# Editing a minibinder against an actinomycete transcriptional repressor

The target was a transcriptional repressor from Actinomycetes, possibly a single domain of the protein.

Target sequence: MTPPPGEPAHPTPTEILRARGLRATTARIAIIEALRAAEHPTVEALHRAVAPLGIALTTVYRTLETLEHAGVVWAIHVPETGRTYHVGTHPPHAHLLCESCGRLEDLEGVPPAADWAVPEGFSVAHVQVTVFGTCAACRDAPPA

Starting binder: SEIMDITIAMYKKDGKINIHVELRTKDREVSELEVIVEKDPEKAFNYVKYVIQNPEKIMEEAEKWKREN

Folding the sequences together gives this model.
């Protein structure tokens, strides 16, 4: 099985950015690296990770907006925590987040958003639906 | 022509389903609101469909929700 032509096996932040037509600035690289290193960070947690590099909070907000629009990151609202960010390929339209272990699983049986009517004058770039519950592994496992 | 990004979280709270909605437009303004529906998954997903189909109403309700909360 050969990999698809032109697709790196594990792209660097620079390769990710250039594949989307984005300049590979120091701030963008640092933020992608921090996203990969953290487990679903908030903006505040992400800023804390990159602040030693002199990257301001406003730069983190602006960069996340750019990366989200480019399909590099996506956001999930976690109850009591707020908006959290994930890096990777486009997820399906809906996910289950396990409240016990934090794993993110595809939620089967939810119709894709493309089947839903959108009123004239609007278009939908992204729809992210997260359902919070307990995955099968955690449901069957005894507590520690 | 107005582009939307929609983020929705569903979770159980106090025996009902709480739905948190964030709707972003091309000017990067965020409309945010929470609603509580009965513990009925079909009603919960129908509300998600309602959000996508009625963005102007959702933006108006979010403004009201912000003033009250």
């Amino acid at each position: 099985m050969t990999p698809p032509p032109g697709e790196p096996a594990h792209p660097t932040p620079t390769e990710i950015l250039r594949a989307r037509g984005l300049r590979a600035t120091t701030a963008r690289i640092a933020i992608i690296e921090a996203l990969r290193a953290a487990e679903h960070p908030t903006v505040e947690a992400l800023h804390r990770a990159v602040a030693p590099l002199g990257i301001a909070l406003t730069t983190v907000y602006r960069t996340l907006e750019t990366l989200e629009h480019a399909g590099v990151v996506w956001a999930i609202h976690v109850p009591e925590t707020g908006r959290t960010y994930h890096v990777g390929t486009h997820p399906p339209h809906a996910h289950l987040l396990c409240e016990s272990c934090g794993r993110l699983e595809d939620l089967e049986g939810v119709p894709p958003a493309a089947d839903w009517a959108v009123p004239e004058g609007f278009s939908v770039a992204h729809v992210q639906v997260t359902v919070f519950g307990t995955c099968a592994a955690c449901r069957d496992a005894p507590p520690a | 022509s107005e582009i939307m990004d929609i983020t929705i979280a569903m979770y159980k709270k106090d025996g009902k389903i709480n739905i948190h909605v964030e709707l972003r437009t091309k000017d990067r303004e965020v409309s945010e609101l929470e609603v509580i529906v009965e513990k009925d998954p079909e009603k919960a997903f129908n509300y998600v469909k309602y959000v996508i189909q009625n963005p102007e109403k959702i933006m108006e309700e979010a403004e009201k929700w912000k003033r009250e909360n």

All structures described here, and all gains, losses and neutral effects, are computational estimates rather than measurements.

Step 1. Predicted binding affinity following Ser1Lys and Gln53Leu turned out lower. Ser1, opening the binder's first strand, had grazed target Gly121 and Phe122; lysine made no lasting contact. Position 53, in the first helix, remained marginal to target Ala117 and Pro119. Elsewhere, new salt bridges to target Glu68 and Glu80 apparently failed to offset lost packing, including that of binder Val48 on target Trp116.

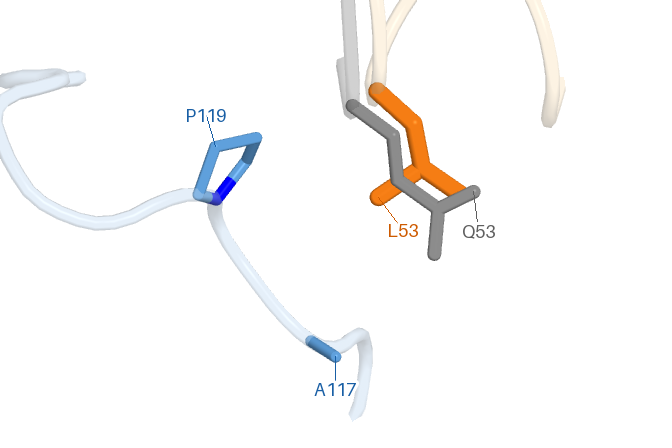
Gln53Leu near target Ala117 and Pro119, with the old side chain gray, the new one orange and target residues blue. Dashes in these pictures mark polar contacts in a single prediction; some don't hold up in repeat predictions, and the text doesn't count them.

Step 2. The paired edits Ala9Arg and Arg28Lys in the binder greatly weakened predicted binding, leaving no reliable pose. First-strand Ala9 had rested against target His77 and Phe132, while third-strand Arg28 formed a salt bridge with target Glu65 and a hydrogen bond with His69. Crowding at position 9 or loss of the branched guanidinium group at 28 could have been responsible.

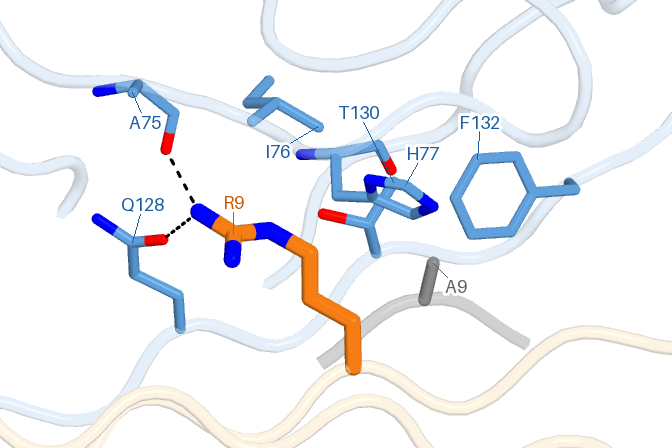
Ala9Arg beside target His77, Thr130 and Phe132.

Step 3. Consider Met4Gln with Val48Gly, which sharply worsened predicted binding. Met4 had packed on target Phe122 and hydrogen-bonded through its backbone to Ser123 and Ala125; Val48, in the first helix, lay against target Trp116. No dependable complex emerged. Both edits removed nonpolar surface, and glycine may also have destabilized the helix.

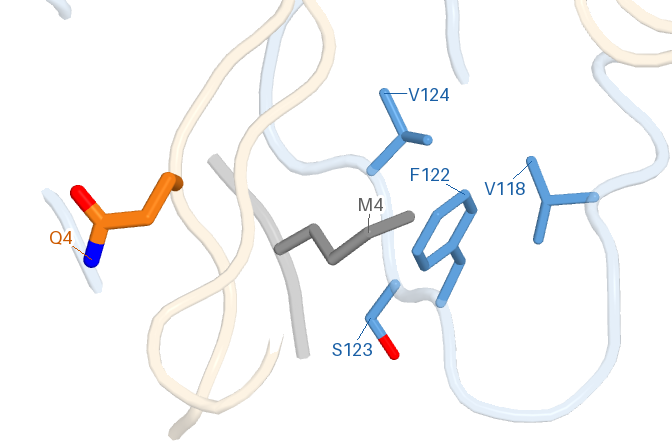
Met4Gln near target Val118, Phe122 and Val124.

Step 4. Modelled affinity following Ala9Gln alone was lower, and the binder's placement became uncertain. Together with the arginine variant, this suggested that the space against target His77 and Phe132 suited a methyl group better than a long polar side chain.

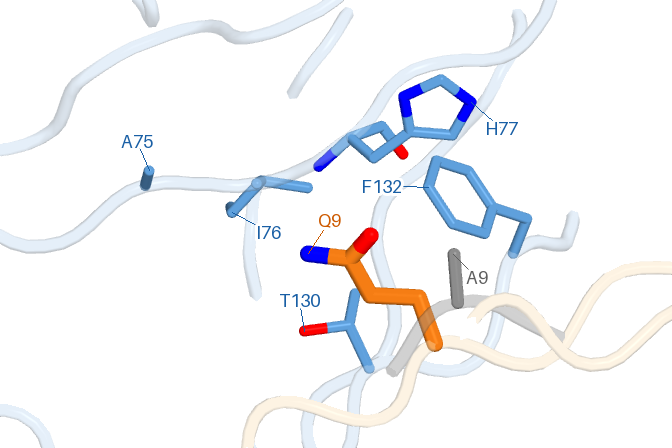
Ala9Gln beside target His77 and Phe132.

Step 5. The combination of Met4Gln and Lys49Ile in the binder weakened predicted binding. Position 4 lost its packing on target Phe122, and its backbone paired with His126 instead. Binder Glu2 lost its hold on target Gly121 through Ser123, while first-helix position 49 lost a faint contact with Trp116. A new salt bridge from binder Arg24 to target Glu68 seemingly did not compensate.

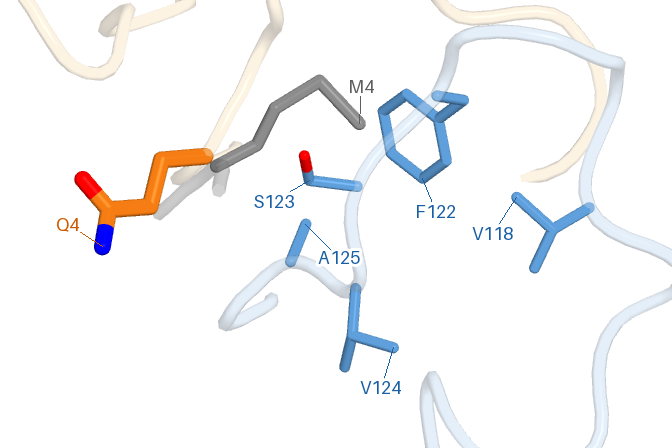
Met4Gln near target Phe122, Ser123 and Ala125.

Step 6. Consider Ile6Leu with Ile52Leu, which greatly worsened computed binding and gave no trustworthy pose. Ile6 had paired by backbone with target His126 and Gln128 and packed on Val127. Ile52, in the first helix, touched target Val127 and Trp116. Leucine has the same size but branches farther out, so shape may have mattered at either site.

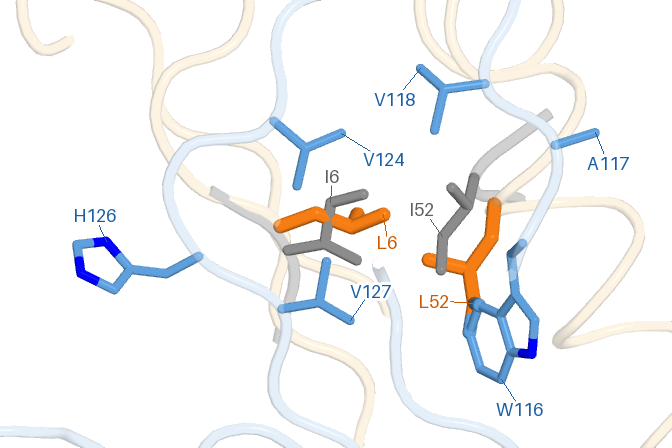
Ile6Leu and Ile52Leu around target Trp116, Val124 and Val127.

Step 7. Predicted affinity following Gln53Asp fell, with no convincing pose. The glutamine had only brushed target Ala117 and Pro119, so its contacts did not explain the loss. Aspartate's low helix propensity, or its charge beside a nonpolar loop, may have contributed.

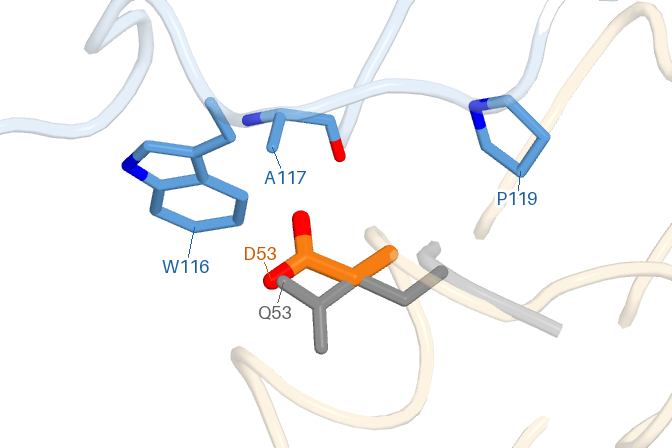
Gln53Asp near target Trp116, Ala117 and Pro119.

Step 8. The helix edit Ile52Met in the binder left predicted binding about as it was. Methionine retained target Trp116 and Val127 and also reached Ala113, Val118 and Val124, while binder Arg24 stopped packing on target Arg83. The hydrophobic patch appeared to accept a flexible chain without rewarding its reach. The starting binder remained the parent sequence.

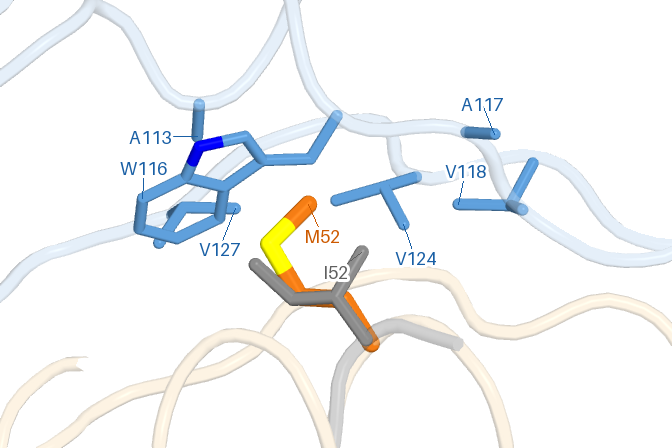
Ile52Met among target Ala113, Trp116, Val118, Val124 and Val127.

Step 9. Consider Asp5Ser with Glu22Asp, which improved predicted binding. First-strand Asp5 had hydrogen-bonded to target His126, whereas serine barely reached it. On the second strand, the shorter Asp22 preserved the salt bridge to target Arg83. The binder's amino terminus rearranged: Ile3 replaced Glu2 against target Phe122, and Met4 now packed on His69 and paired with His126. Placing a hydrophobic residue against that phenylalanine may have helped, though neither edit could be credited alone. Both entered the parent sequence.

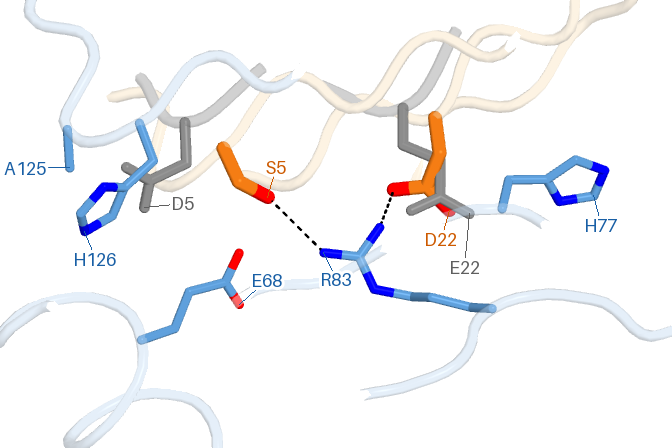
Asp5Ser and Glu22Asp near target Glu68, Arg83 and His126.

Step 10. Computed affinity following Ser5Ala and Pro55Lys dropped steeply, and no reliable complex was found. Ser5 had made only glancing contacts, but Pro55, in the second helix, had packed on target Phe122. Replacing its rigid nonpolar ring with a flexible charged chain was the likelier cause, although this was not tested separately.

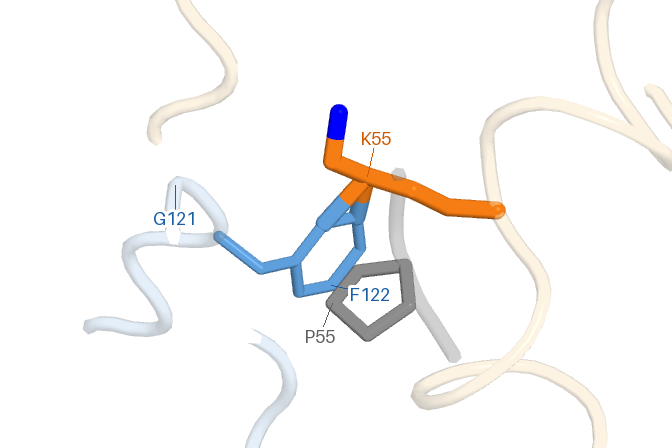
Pro55Lys beside target Gly121 and Phe122.

Step 11. The single edit Tyr11Ile in the binder greatly weakened predicted binding and left the pose unresolved. Tyr11, far along the first strand, had packed on target Pro79 and Phe132. Proline and phenylalanine both associate well with aromatic rings, whose broad face isoleucine presumably could not replace.

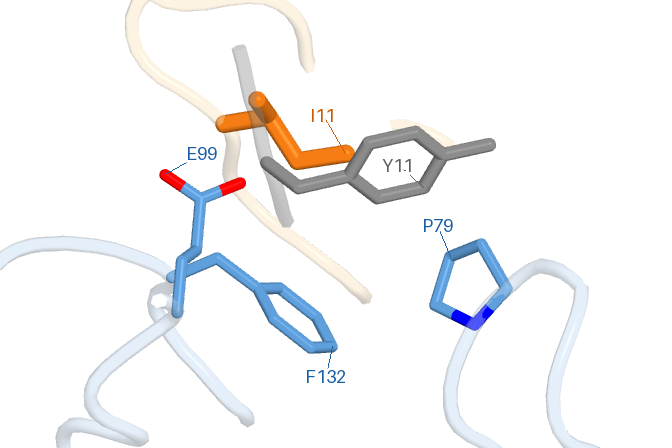
Tyr11Ile near target Pro79 and Phe132.

Step 12. Consider Ile6Leu with His20Lys, which severely worsened modelled binding, again without a dependable pose. In this parent sequence, Ile6 packed on target Val124 and second-strand His20 on target His77. Lysine removed that ring-to-ring contact and brought positive charge to a region containing target Arg83, but the leucine's share of the loss was unknown.

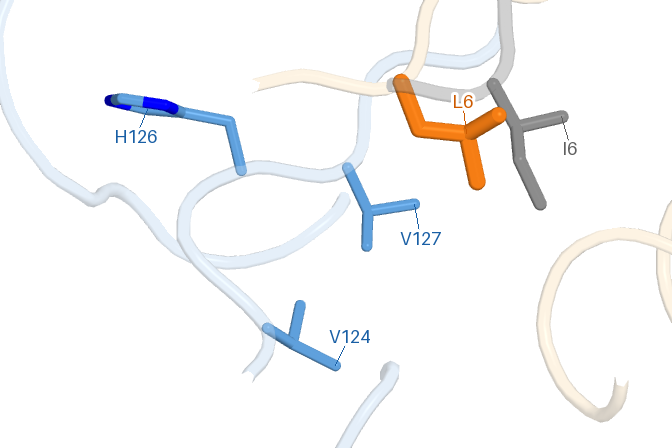
Ile6Leu beside target Val124, His126 and Val127.

Step 13. Predicted affinity following Met4Gly and Ile6Leu was essentially unchanged, and neither edit was kept. Glycine gave up the packing on target His69 and the backbone bond to His126. Leu6 lost target Val124 but stayed paired with His126 and Gln128, and binder Val48 gained contact with target Trp116. Leucine was thus tolerable here, casting suspicion on its partner edits in steps 6 and 12.

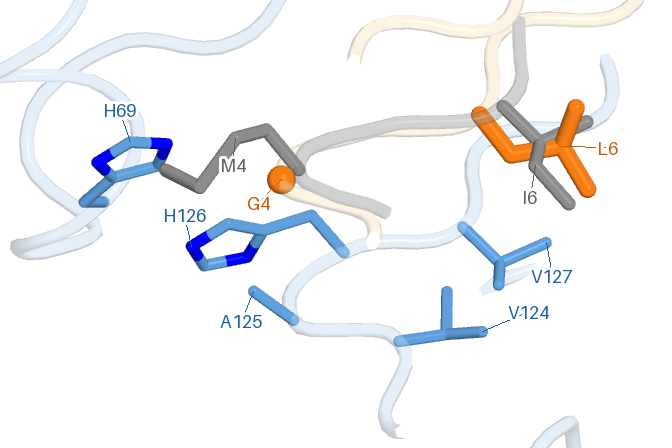
Met4Gly and Ile6Leu near target His69, Val124 and His126.

Step 14. The joint edits Ile6Met and Phe45Ile in the binder weakened predicted binding. Met6 kept the backbone pairing and added target Val127 to its contact with Val124. Phe45, in the first helix, had packed on target Leu107 and Val131, whereas the smaller isoleucine held no steady contact. That loss probably outweighed the gains.

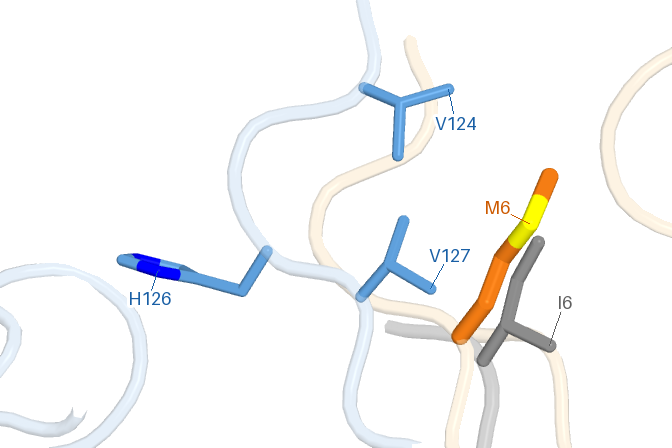
Ile6Met beside target Val124 and Val127.

Step 15. Consider Ile52Phe with Pro55Phe, which greatly worsened predicted binding and yielded no credible pose. Ile52 had fitted against target Trp116 and Val127, and Pro55 against Phe122. Both replacements were hydrophobic, so excess bulk or a disturbance of the binder's helices seemed more plausible than unsuitable polarity.

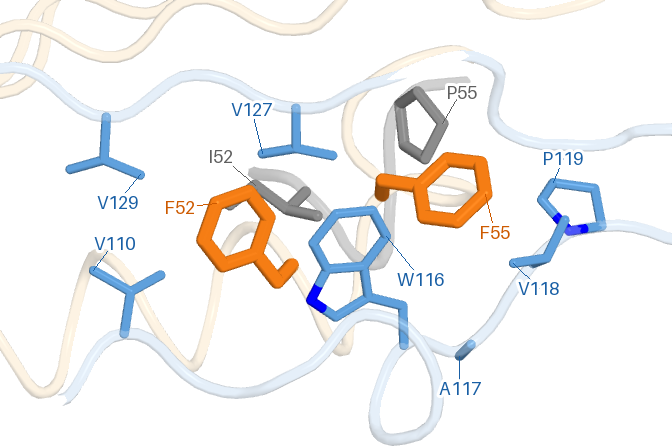
Ile52Phe and Pro55Phe near target Trp116, Pro119 and Val127.

Step 16. Expected affinity following Arg24Gln and Arg28Ala turned out far lower, with no secure placement. Second-strand Arg24 had packed on target Arg83 despite their like charges, and Arg28 had formed a salt bridge with target Glu65. Any relief of repulsion was apparently outweighed by the loss of one or both interactions.

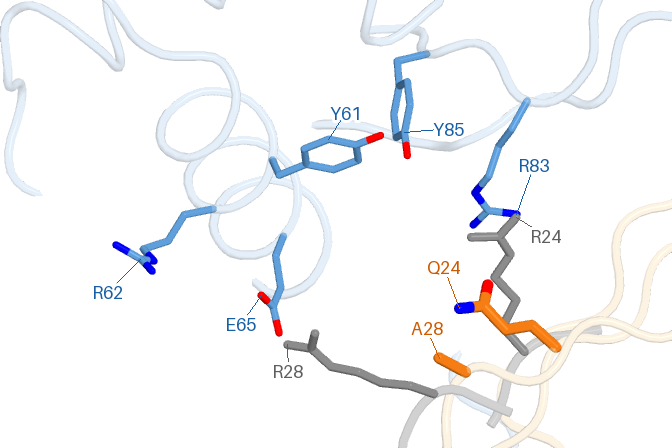
Arg24Gln and Arg28Ala near target Glu65 and Arg83.

Step 17. The first-strand edit Ile6Tyr in the binder strengthened predicted binding. Tyrosine preserved the backbone bonds to target His126 and Gln128 and packed on Val127 as well as Val124. Binder Ala9 gained contact with target Phe132, while binder Val48 left target Val129. Methionine had reached the same valines in step 14, but a rigid ring may have covered them more effectively. Tyr6 joined the parent sequence.

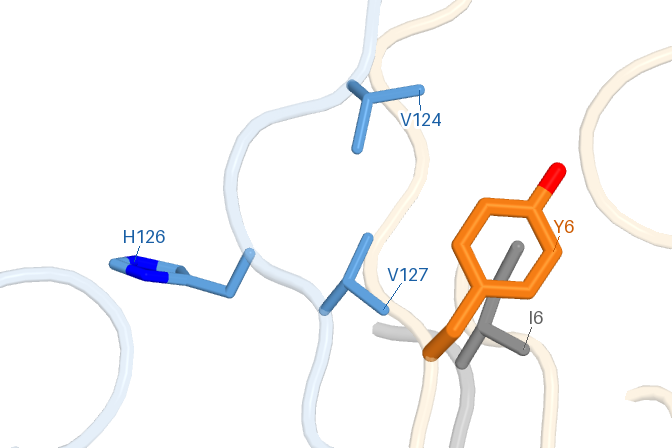
Ile6Tyr against target Val124 and Val127.

Step 18. Consider Met4Ile with Ile36Thr, which improved computed binding. Met4 by now only skimmed target Ala125 and His126; isoleucine packed on Glu68 and His69 and restored the backbone bond to His126. Binder Ser5 also gained a hydrogen bond to target Glu68. Third-strand position 36 had no lasting target contact in either form, so the contacts pointed to strand-favoring Ile4, without isolating it. Both edits were carried forward.

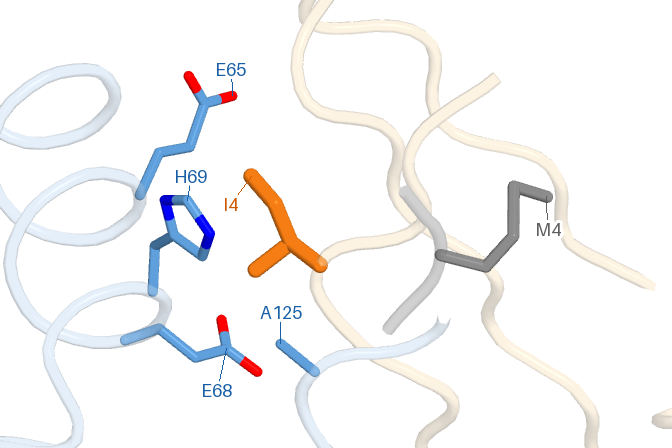
Met4Ile near target Glu68, His69 and Ala125, with the old binder laid onto the new pose.

Step 19. Predicted affinity following Ser5Thr stayed about the same. Threonine packed on target Glu68 where serine had hydrogen-bonded to it, and binder Ile4 lost its own packing on that glutamate. The added methyl group brought no evident benefit, and serine was retained.

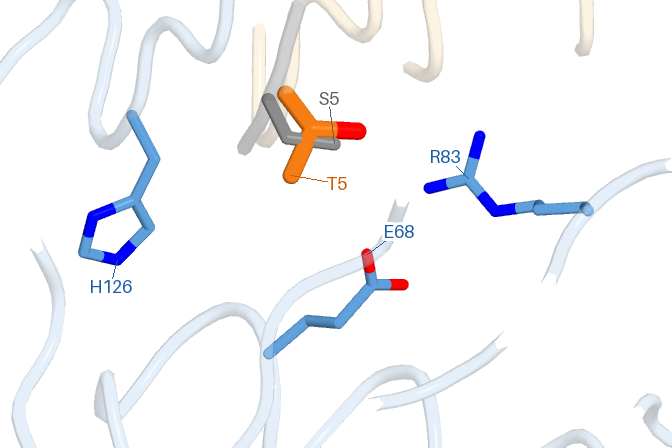
Ser5Thr near target Glu68, Arg83 and His126.

The best design overall came from step 18 and carried Met4Ile, Asp5Ser, Ile6Tyr, Glu22Asp and Ile36Thr. It had a confidently modelled interface and was predicted to bind far better than the starting binder.

Final binder: SEIISYTIAMYKKDGKINIHVDLRTKDREVSELEVTVEKDPEKAFNYVKYVIQNPEKIMEEAEKWKREN

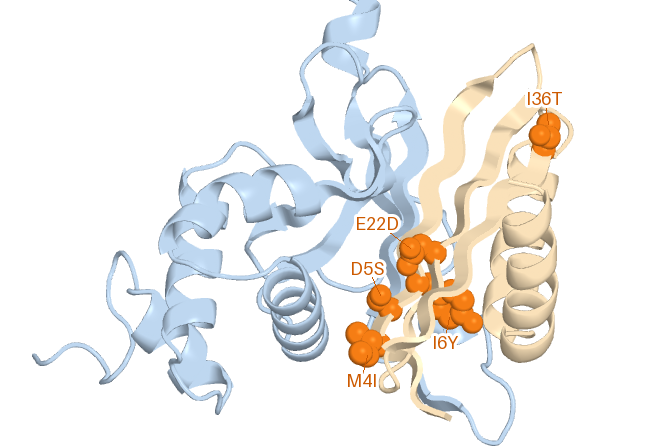
The final complex, with the target pale blue, the binder pale orange and side chains differing from the start as orange spheres.

The predictions favored a binder whose first strand paired, backbone to backbone, along target Gly121 through Phe132. On that strand they favored tyrosine at position 6 over the target's valines, a small residue at 9 against His77 and Phe132, and an aromatic ring at 11 against Pro79 and Phe132. Binder Ile3, Ile8 and Met10 supplied further nonpolar packing. Isoleucine at 4 and serine or threonine at 5 suited the surface around target Glu68.

On the binder's helices, the favored designs kept Phe45, Val48, isoleucine or methionine at 52, and Pro55 against the hydrophobic surface that included target Val110, Trp116, Phe122 and Val127. On the other strands they kept His20 against target His77, an acidic residue at 22 and Arg24 beside target Arg83, and Arg28 opposite target Glu65. Much of this evidence came from paired edits and was correspondingly less certain.

The clearest things to avoid were a long polar side chain at binder position 9, loss of the ring at 11 and aspartate at 53. Paired edits also argued against shrinking positions 45 and 48, placing phenylalanines at both 52 and 55, and removing both Arg24 and Arg28.